Engineer: The target is a bacterial protein of the ribonuclease HI family: MHADGASRGNPGEAGGGAVISDSQGRTLKELKVYLGMASNNVAEYRAAILALEKALEMGAKRVNLFLDSELVVRQLRGEYRVREPHLKSLHQKAREVLNRFSQYSILRIPREENRRADQLANEAIDQKIKD

The starting binder is a nanobody: EVQLLESGGGLVQPGGSLRLSCAASGRTFGIYAMAWFRQAPGKERELVSEIFRGESPDYADSVKGRFTISRDNSKNTLYLQMNSLKPEDTAVYYCNALDRPRGRAVAYWGQGTLVTVSS

Co-folded model of the target and the binder:
């Protein structure tokens, strides 16, 4: 599954997007959510948590999570320490959800490989602003 | 569908060397990244090294200067040269490849090859 957060400022209007796919890359579910005011890193974490929680709800037991943020990937892999307090709570929540899967992997992808998740995040912001 | 087959694992003494291979076979749509991960008993799977098409290789701090990742572009084969092996390198080593069968990243994993570093 793919997840991305978008923010129009740091902090700014933020959205989360996710694409849940089967093992062949076929789309099963697309998600988008308006996140309110958030930093880029907060938006990325919240989008990842959204995707993981939905995959768990759908009965997934094994998950590959694709992210384009090197910082978030390395933090979720345990390679980087999480120093910021607000990211610590999100990191802890993401780790708790991850531990509910029988197996998981966090995989970095280039930004151009995450376009649909980015699109969904921006659509959530755009739809909220029009309201 | 891509299949990954690791080979080259085994038992080696501290200070020794091993070379791991990972052959990708089956239908591919342009594998753009390959990596080695490892998992020791009771530990989480960790990245060892990765290489994206058109980029320099990247290494975990614990293996820098001792391990070298390389890729044979003509055969979609990944190698890991492991030198100056230490007991903490003992783990199952997994090959990972990223392909785009439907324009979206899909991860493929091998079954793993065991490396034991012990006197």
């Amino acid at each position: 599954m793919h997840a991305d957060g978008a923010s129009r400022g740091n902090p700014g209007e933020a959205g989360g997007g996710a694409v849940i796919s089967d093992s062949q890359g076929r789309t099963l579910k697309e998600l988008k959510v308006y996140l309110g005011m958030a930093s880029n890193n907060v938006a990325e974490y919240r989008a990842a948590i959204l995707a993981l929680e939905k995959a768990l709800e759908m009965g997934a037991k094994r998950v590959n999570l694709f992210l384009d943020s090197e910082l978030v990937v390395r933090q979720l892999r345990g390679e980087y320490r999480v120093r910021e307090p607000h990211l610590k709570s999100l990191h802890q929540k993401a780790r708790e959800v991850l531990n509910r899967f029988s197996q998981y992997s966090i995989l970095r992808i280039p930004r151009e490989e995450n376009r649909r998740a980015d699109q969904l995040a921006n659509e959530a912001i755009d739809q909220k602003i029009k309201d | 569908e891509v299949q990954l087959l690791e080979s080259g694992g085994g038992l080696v003494q501290p200070g020794g060397s091993l070379r791991l291979s990972c052959a990708a076979s089956g239908r591919t749509f342009g594998i753009y990244a390959m990596a080695w991960f490892r998992q020791a008993p009771g530990k989480e799977r960790e990245l060892v090294s990765e290489i994206f098409r058109g980029e320099s290789p990247d290494y975990a701090d614990s293996v820098k200067g001792r391990f070298t990742i390389s890729r044979d572009n003509s055969k979609n084969t990944l190698y890991l040269q492991m030198n100056s092996l230490k007991p903490e390198d003992t783990a199952v080593y997994y090959c990972n490849a990223l392909d785009r069968p439907r324009g979206r990243a899909v991860a493929y994993w091998g079954q793993g090859t065991l490396v034991t570093v012990s006197s």

Where does it sit?

Analyst: Across the target strands bearing F66, L107 and R108, and on nearby loops and helices. Numbering is sequential along each chain, not an antibody scheme. All structures, and all gains or losses in binding, are computed rather than measured.

Engineer: The first mutant changes the binder's CDR3 loop: V to I at position 106 and A to S at 107. V106 grazes target S23, Q24, G25 and F66, while A107 rests on F66. Could this weaken the interaction?

Analyst: Yes, it is predicted to weaken it greatly, leaving no reliable pose. A polar hydroxyl may suit that aromatic ring poorly, though either edit could be responsible.

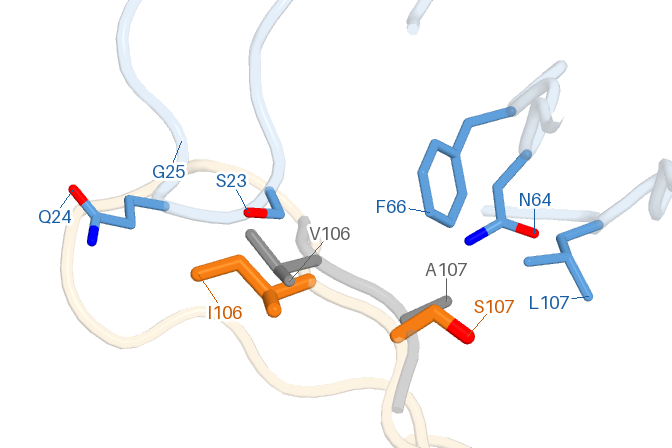
A107S and V106I near target Q24 and F66, with old side chains gray, new ones orange and target residues blue. Dashes in these pictures mark polar contacts in a single prediction; the description keeps to bonds found in a majority of the models.

Engineer: Take Y to Q at position 32 and L to S at 98. Y32, in CDR1, lies against target P110 and E113; L98 skims target F66 and L107 through I109. Would this mutant bind less well than the start?

Analyst: Yes, far less well in the prediction, with no convincing placement. Both edits remove nonpolar surface that this patch probably needs.

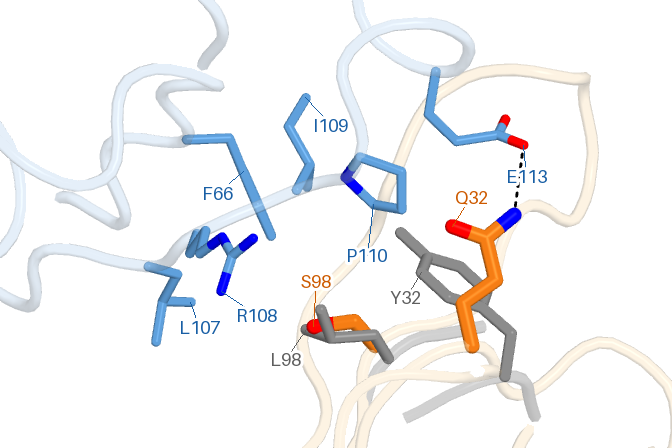
Y32Q and L98S beside target F66, I109, P110 and E113.

Engineer: F52, in CDR2, meets target R108 and P110, and A107 meets target F66. Is complex formation favored by F to W at position 52 with A to G at 107?

Analyst: It is computed to be strongly disfavored, and the pose becomes uncertain. Tryptophan may be too bulky, or the lost methyl group may matter.

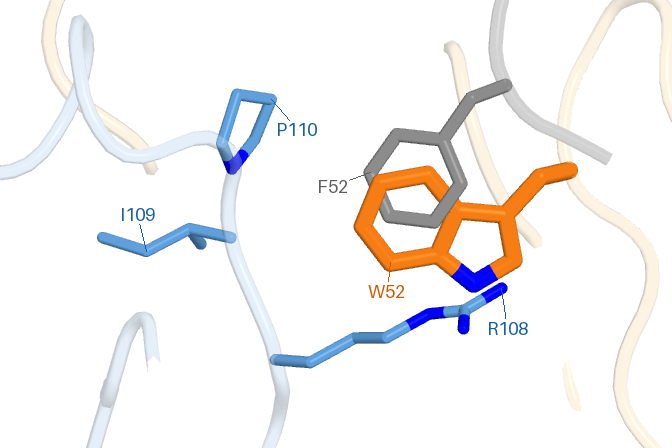
F52W beside target R108, I109 and P110.

Engineer: P101, in CDR3, only brushes target Q24. What does P to R at position 101 do to binding?

Analyst: Predicted binding strengthens, making this the best design so far. Arginine also only brushes Q24, so its own contacts don't explain the gain. Elsewhere, hydrogen bonds appear from binder Q39 to target Q103 and from the binder's A105 backbone to target H2. Removing proline may let the loop settle differently.

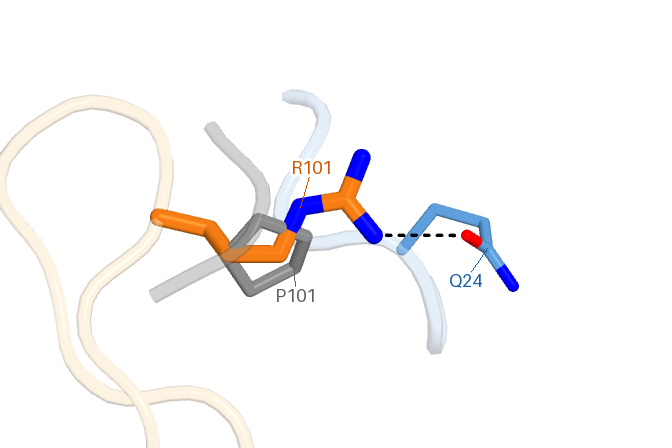
P101R next to target Q24.

Engineer: With R101 kept, consider R to Y at position 104 and A to Y at 105. R104 lies on target H2 and V19 and hydrogen-bonds to T27 and the G25 backbone; A105 touches target H2 and F66. Could the pair weaken the interaction?

Analyst: Yes, a severe loss is expected, with no dependable pose. Two large rings may overcrowd this spot.

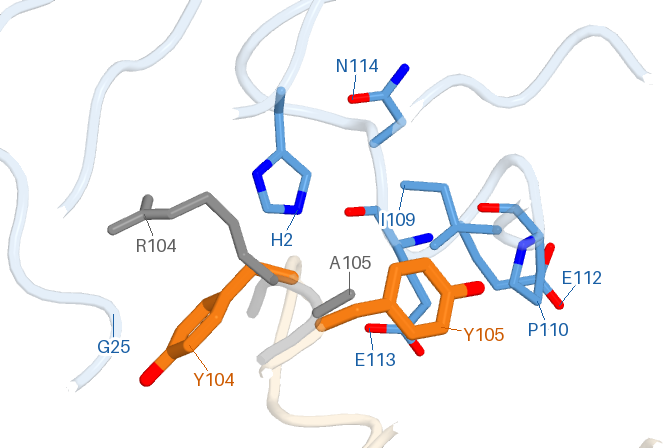
R104Y and A105Y laid onto the earlier pose, near target H2, G25 and E113.

Engineer: What about L to F at position 98 and A to R at 107? L98 lightly touches the target's F66 and L107 patch, and A107 sits on F66. Would this bind less well than the best design so far?

Analyst: Yes, much less well as modelled, and no clear complex emerges. Both side chains grow, perhaps beyond the room available.

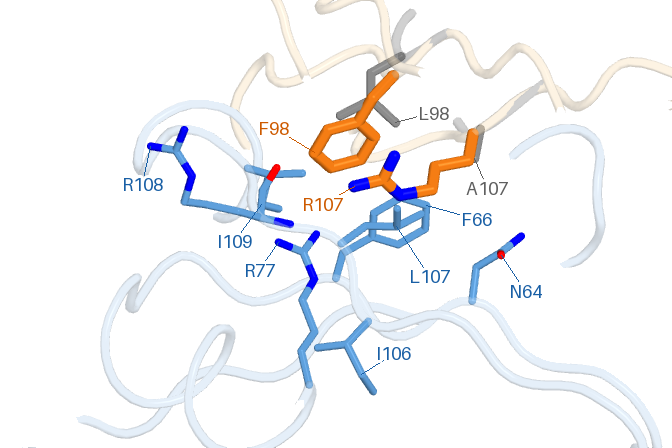
A107R and L98F laid onto the earlier pose, near target N64, F66 and L107.

Engineer: Binder Y32 and F52 both lean on target P110, and on E113 and R108 respectively. Do Y to N at position 32 and F to M at 52 favor complex formation?

Analyst: They heavily disfavor it in the prediction, which cannot place the binder reliably. Losing both rings probably removes useful flat packing surfaces.

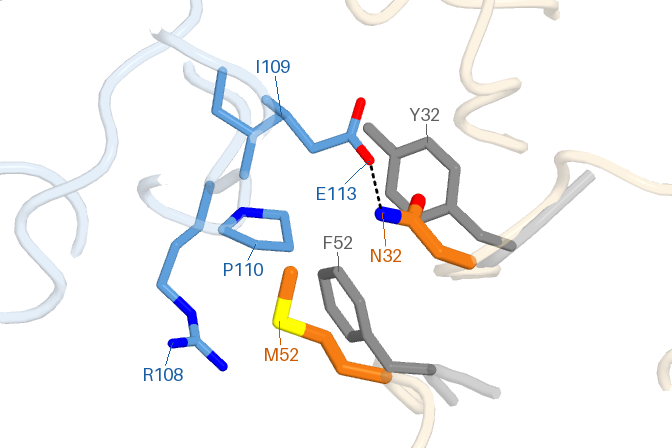
F52M and Y32N around target R108, P110 and E113.

Engineer: Y32 contacts target P110 and E113, while L98 hardly reaches target F66 and I109. How does binding respond to Y to F at position 32 with L to I at 98?

Analyst: It is predicted to strengthen, and both edits carry forward. F32 keeps the old contacts and adds target I109, while I98 settles against target F66 and I109. Binder A107 gains target N64, though binder Q39 loses its hydrogen bond. A closer hydrophobic fit seems likely, but neither edit can be credited alone.

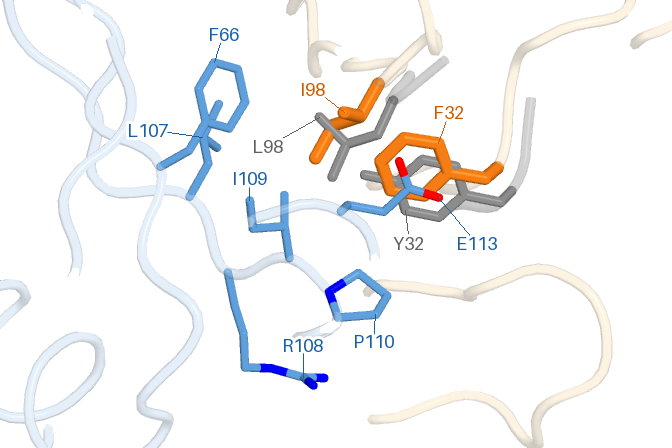
Y32F and L98I beside target F66, I109, P110 and E113.

Engineer: E50 forms a salt bridge with target R108, and V106 grazes the target loop around G25. Could E to D at position 50 with V to I at 106 weaken the interaction?

Analyst: Yes, weakening is expected, so neither stays. D50 has no stable contact, probably being too short for the bridge. I106 presses on target G25, while binder R102 loses target Q24 and R26.

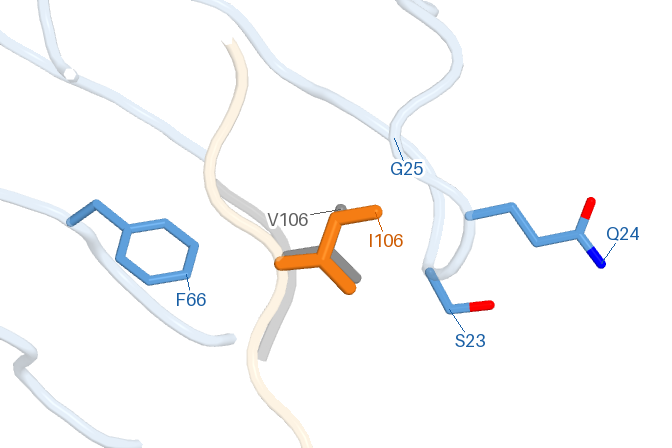
V106I near target S23, Q24, G25 and F66.

Engineer: Take F to H at position 52 and R to L at 104. F52 covers target R108 and P110; R104 touches target H2 and V19 and hydrogen-bonds to T27. Would this mutant bind less well?

Analyst: No, it is predicted to bind better and becomes the best design so far. H52 stays on target R108, and L104 on target H2 and V19, suggesting that position 104 needs no charge. Binder E55 gains a salt bridge to target R108, and binder I98 reaches target L107. Either edit could drive the gain.

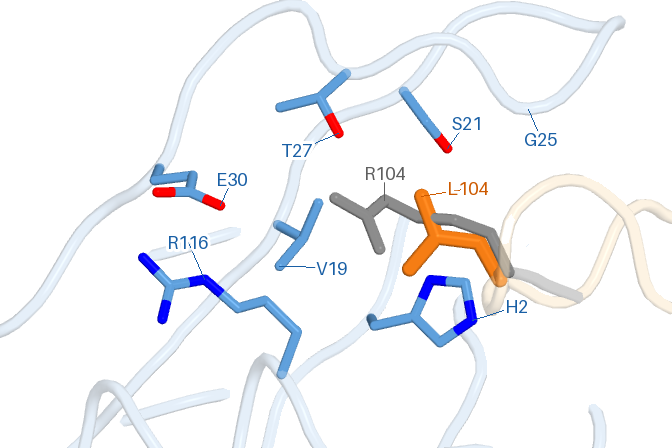
R104L near target H2, V19 and T27.

Engineer: E50 pairs with target R108, and G103 scarcely meets target E113. Is complex formation favored by E to A at position 50 with G to N at 103?

Analyst: It is predicted to be sharply disfavored, without a trustworthy pose. Alanine cannot make the salt bridge, and replacing glycine may also strain the loop.

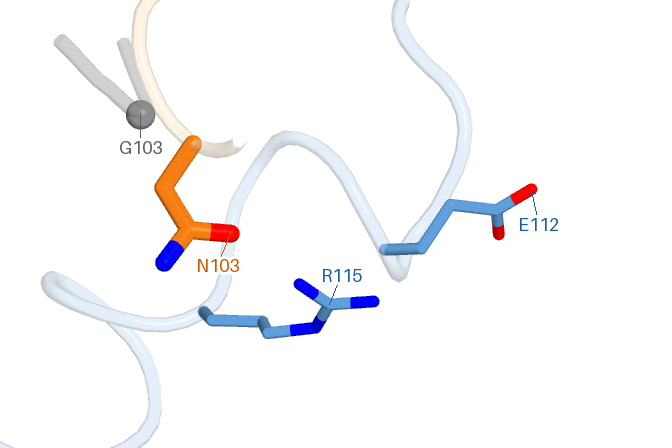
G103N laid onto the earlier pose, near target E112 and R115.

Engineer: H52 rests on target R108, and R100 lies against target E113 in a salt bridge. What follows from H to R at position 52 and R to L at 100?

Analyst: Modelled binding weakens. R52 hydrogen-bonds to the target's R108 backbone but brings positive charges together. L100 touches E113 without the bridge, and binder F32 loses target I109 and E113. Poorer charge matching is a plausible cause.

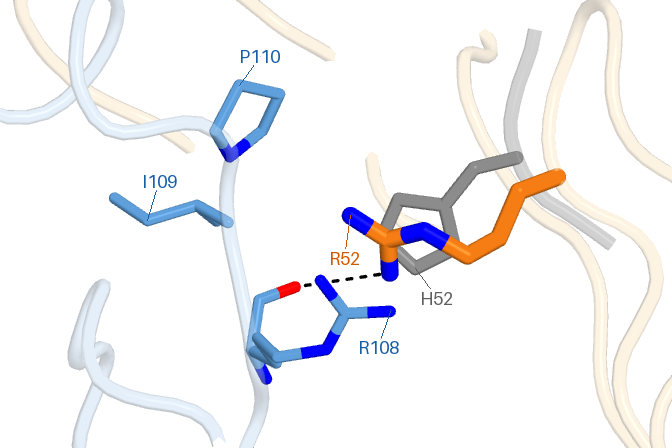
H52R beside target R108, I109 and P110.

Engineer: At those same contacts with target R108 and E113, could H to S at position 52 and R to S at 100 weaken the interaction?

Analyst: Yes, the computed loss is large. S52 finds no steady partner, while S100 touches and hydrogen-bonds to E113. Binder R53 gains a salt bridge to E113, but binder F32 leaves target I109 and P110. Serines may be too small to support this packing.

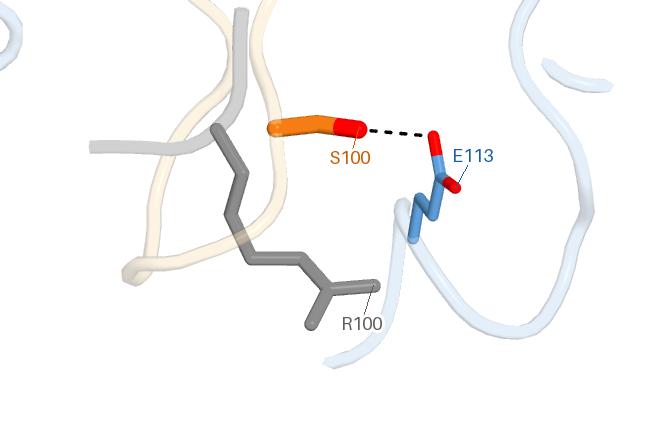
R100S next to target E113.

Engineer: F32 spans target I109, P110 and E113, and N96 just reaches target L107. Would F to I at position 32 with N to R at 96 bind less well than the best design so far?

Analyst: Yes, far less well by prediction. I32 retains only E113. R96 lies on L107 but nears the target's positive R77, and binder E50 loses its salt bridge. Lost ring packing and repulsion may both contribute.

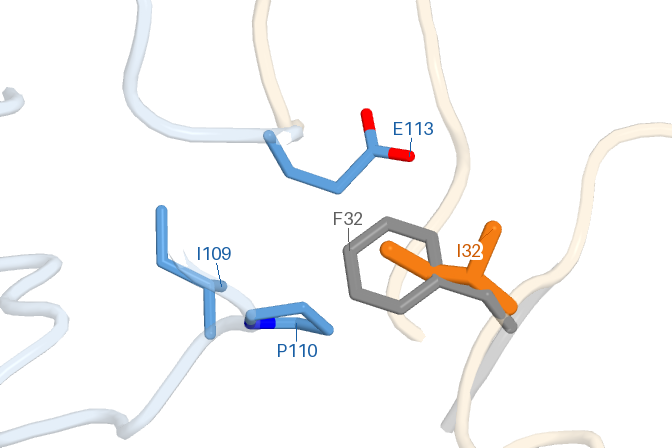
F32I beside target I109, P110 and E113.

Engineer: E50 bridges to target R108. Does E to L at position 50, alone, favor complex formation?

Analyst: It is strongly disfavored in the model, with no credible pose. This isolates position 50. Together with the aspartate and alanine mutants, it suggests that both charge and reach matter.

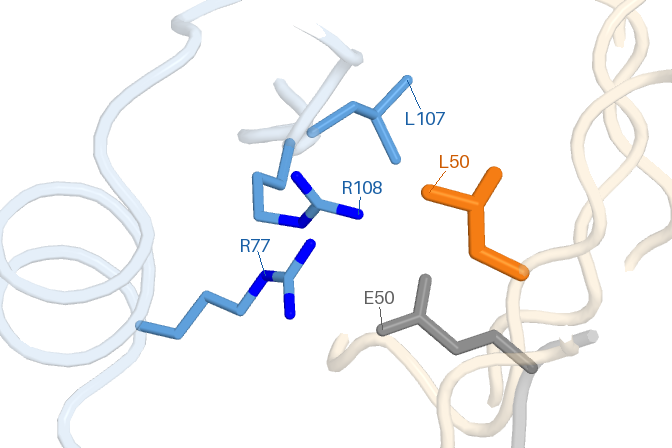
E50L near target R77, L107 and R108.

Engineer: Which design is best overall?

Analyst: The one carrying Y32F, F52H, L98I, P101R and R104L, predicted to bind far better than the start, with a confidently modelled interface: EVQLLESGGGLVQPGGSLRLSCAASGRTFGIFAMAWFRQAPGKERELVSEIHRGESPDYADSVKGRFTISRDNSKNTLYLQMNSLKPEDTAVYYCNAIDRRRGLAVAYWGQGTLVTVSS

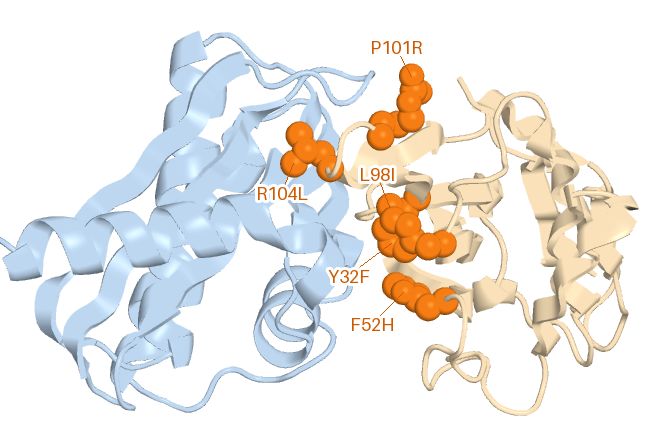
The final complex, with the target pale blue, the binder pale orange and side chains that differ from the start as orange spheres.

Engineer: What does this target want from a binder?

Analyst: The predictions favor snug nonpolar cover of target F66, L107, I109 and P110: phenylalanine at binder position 32, isoleucine at 98 and small alanines at 105 and 107, supported by framework F37 and W109. Leucine at 104 suffices against target H2 and V19.

Around that patch, they favor matched charges: binder E50 and E55 at target R108, with H52 alongside, and binder R100, E44 and D58 opposite target E113, R95 and R74. They argue most directly against replacing E50. Less certainly, because those edits came in pairs, they discourage losing the ring at 32, adding bulk at 105 or 107, and placing arginine beside the target's own arginines.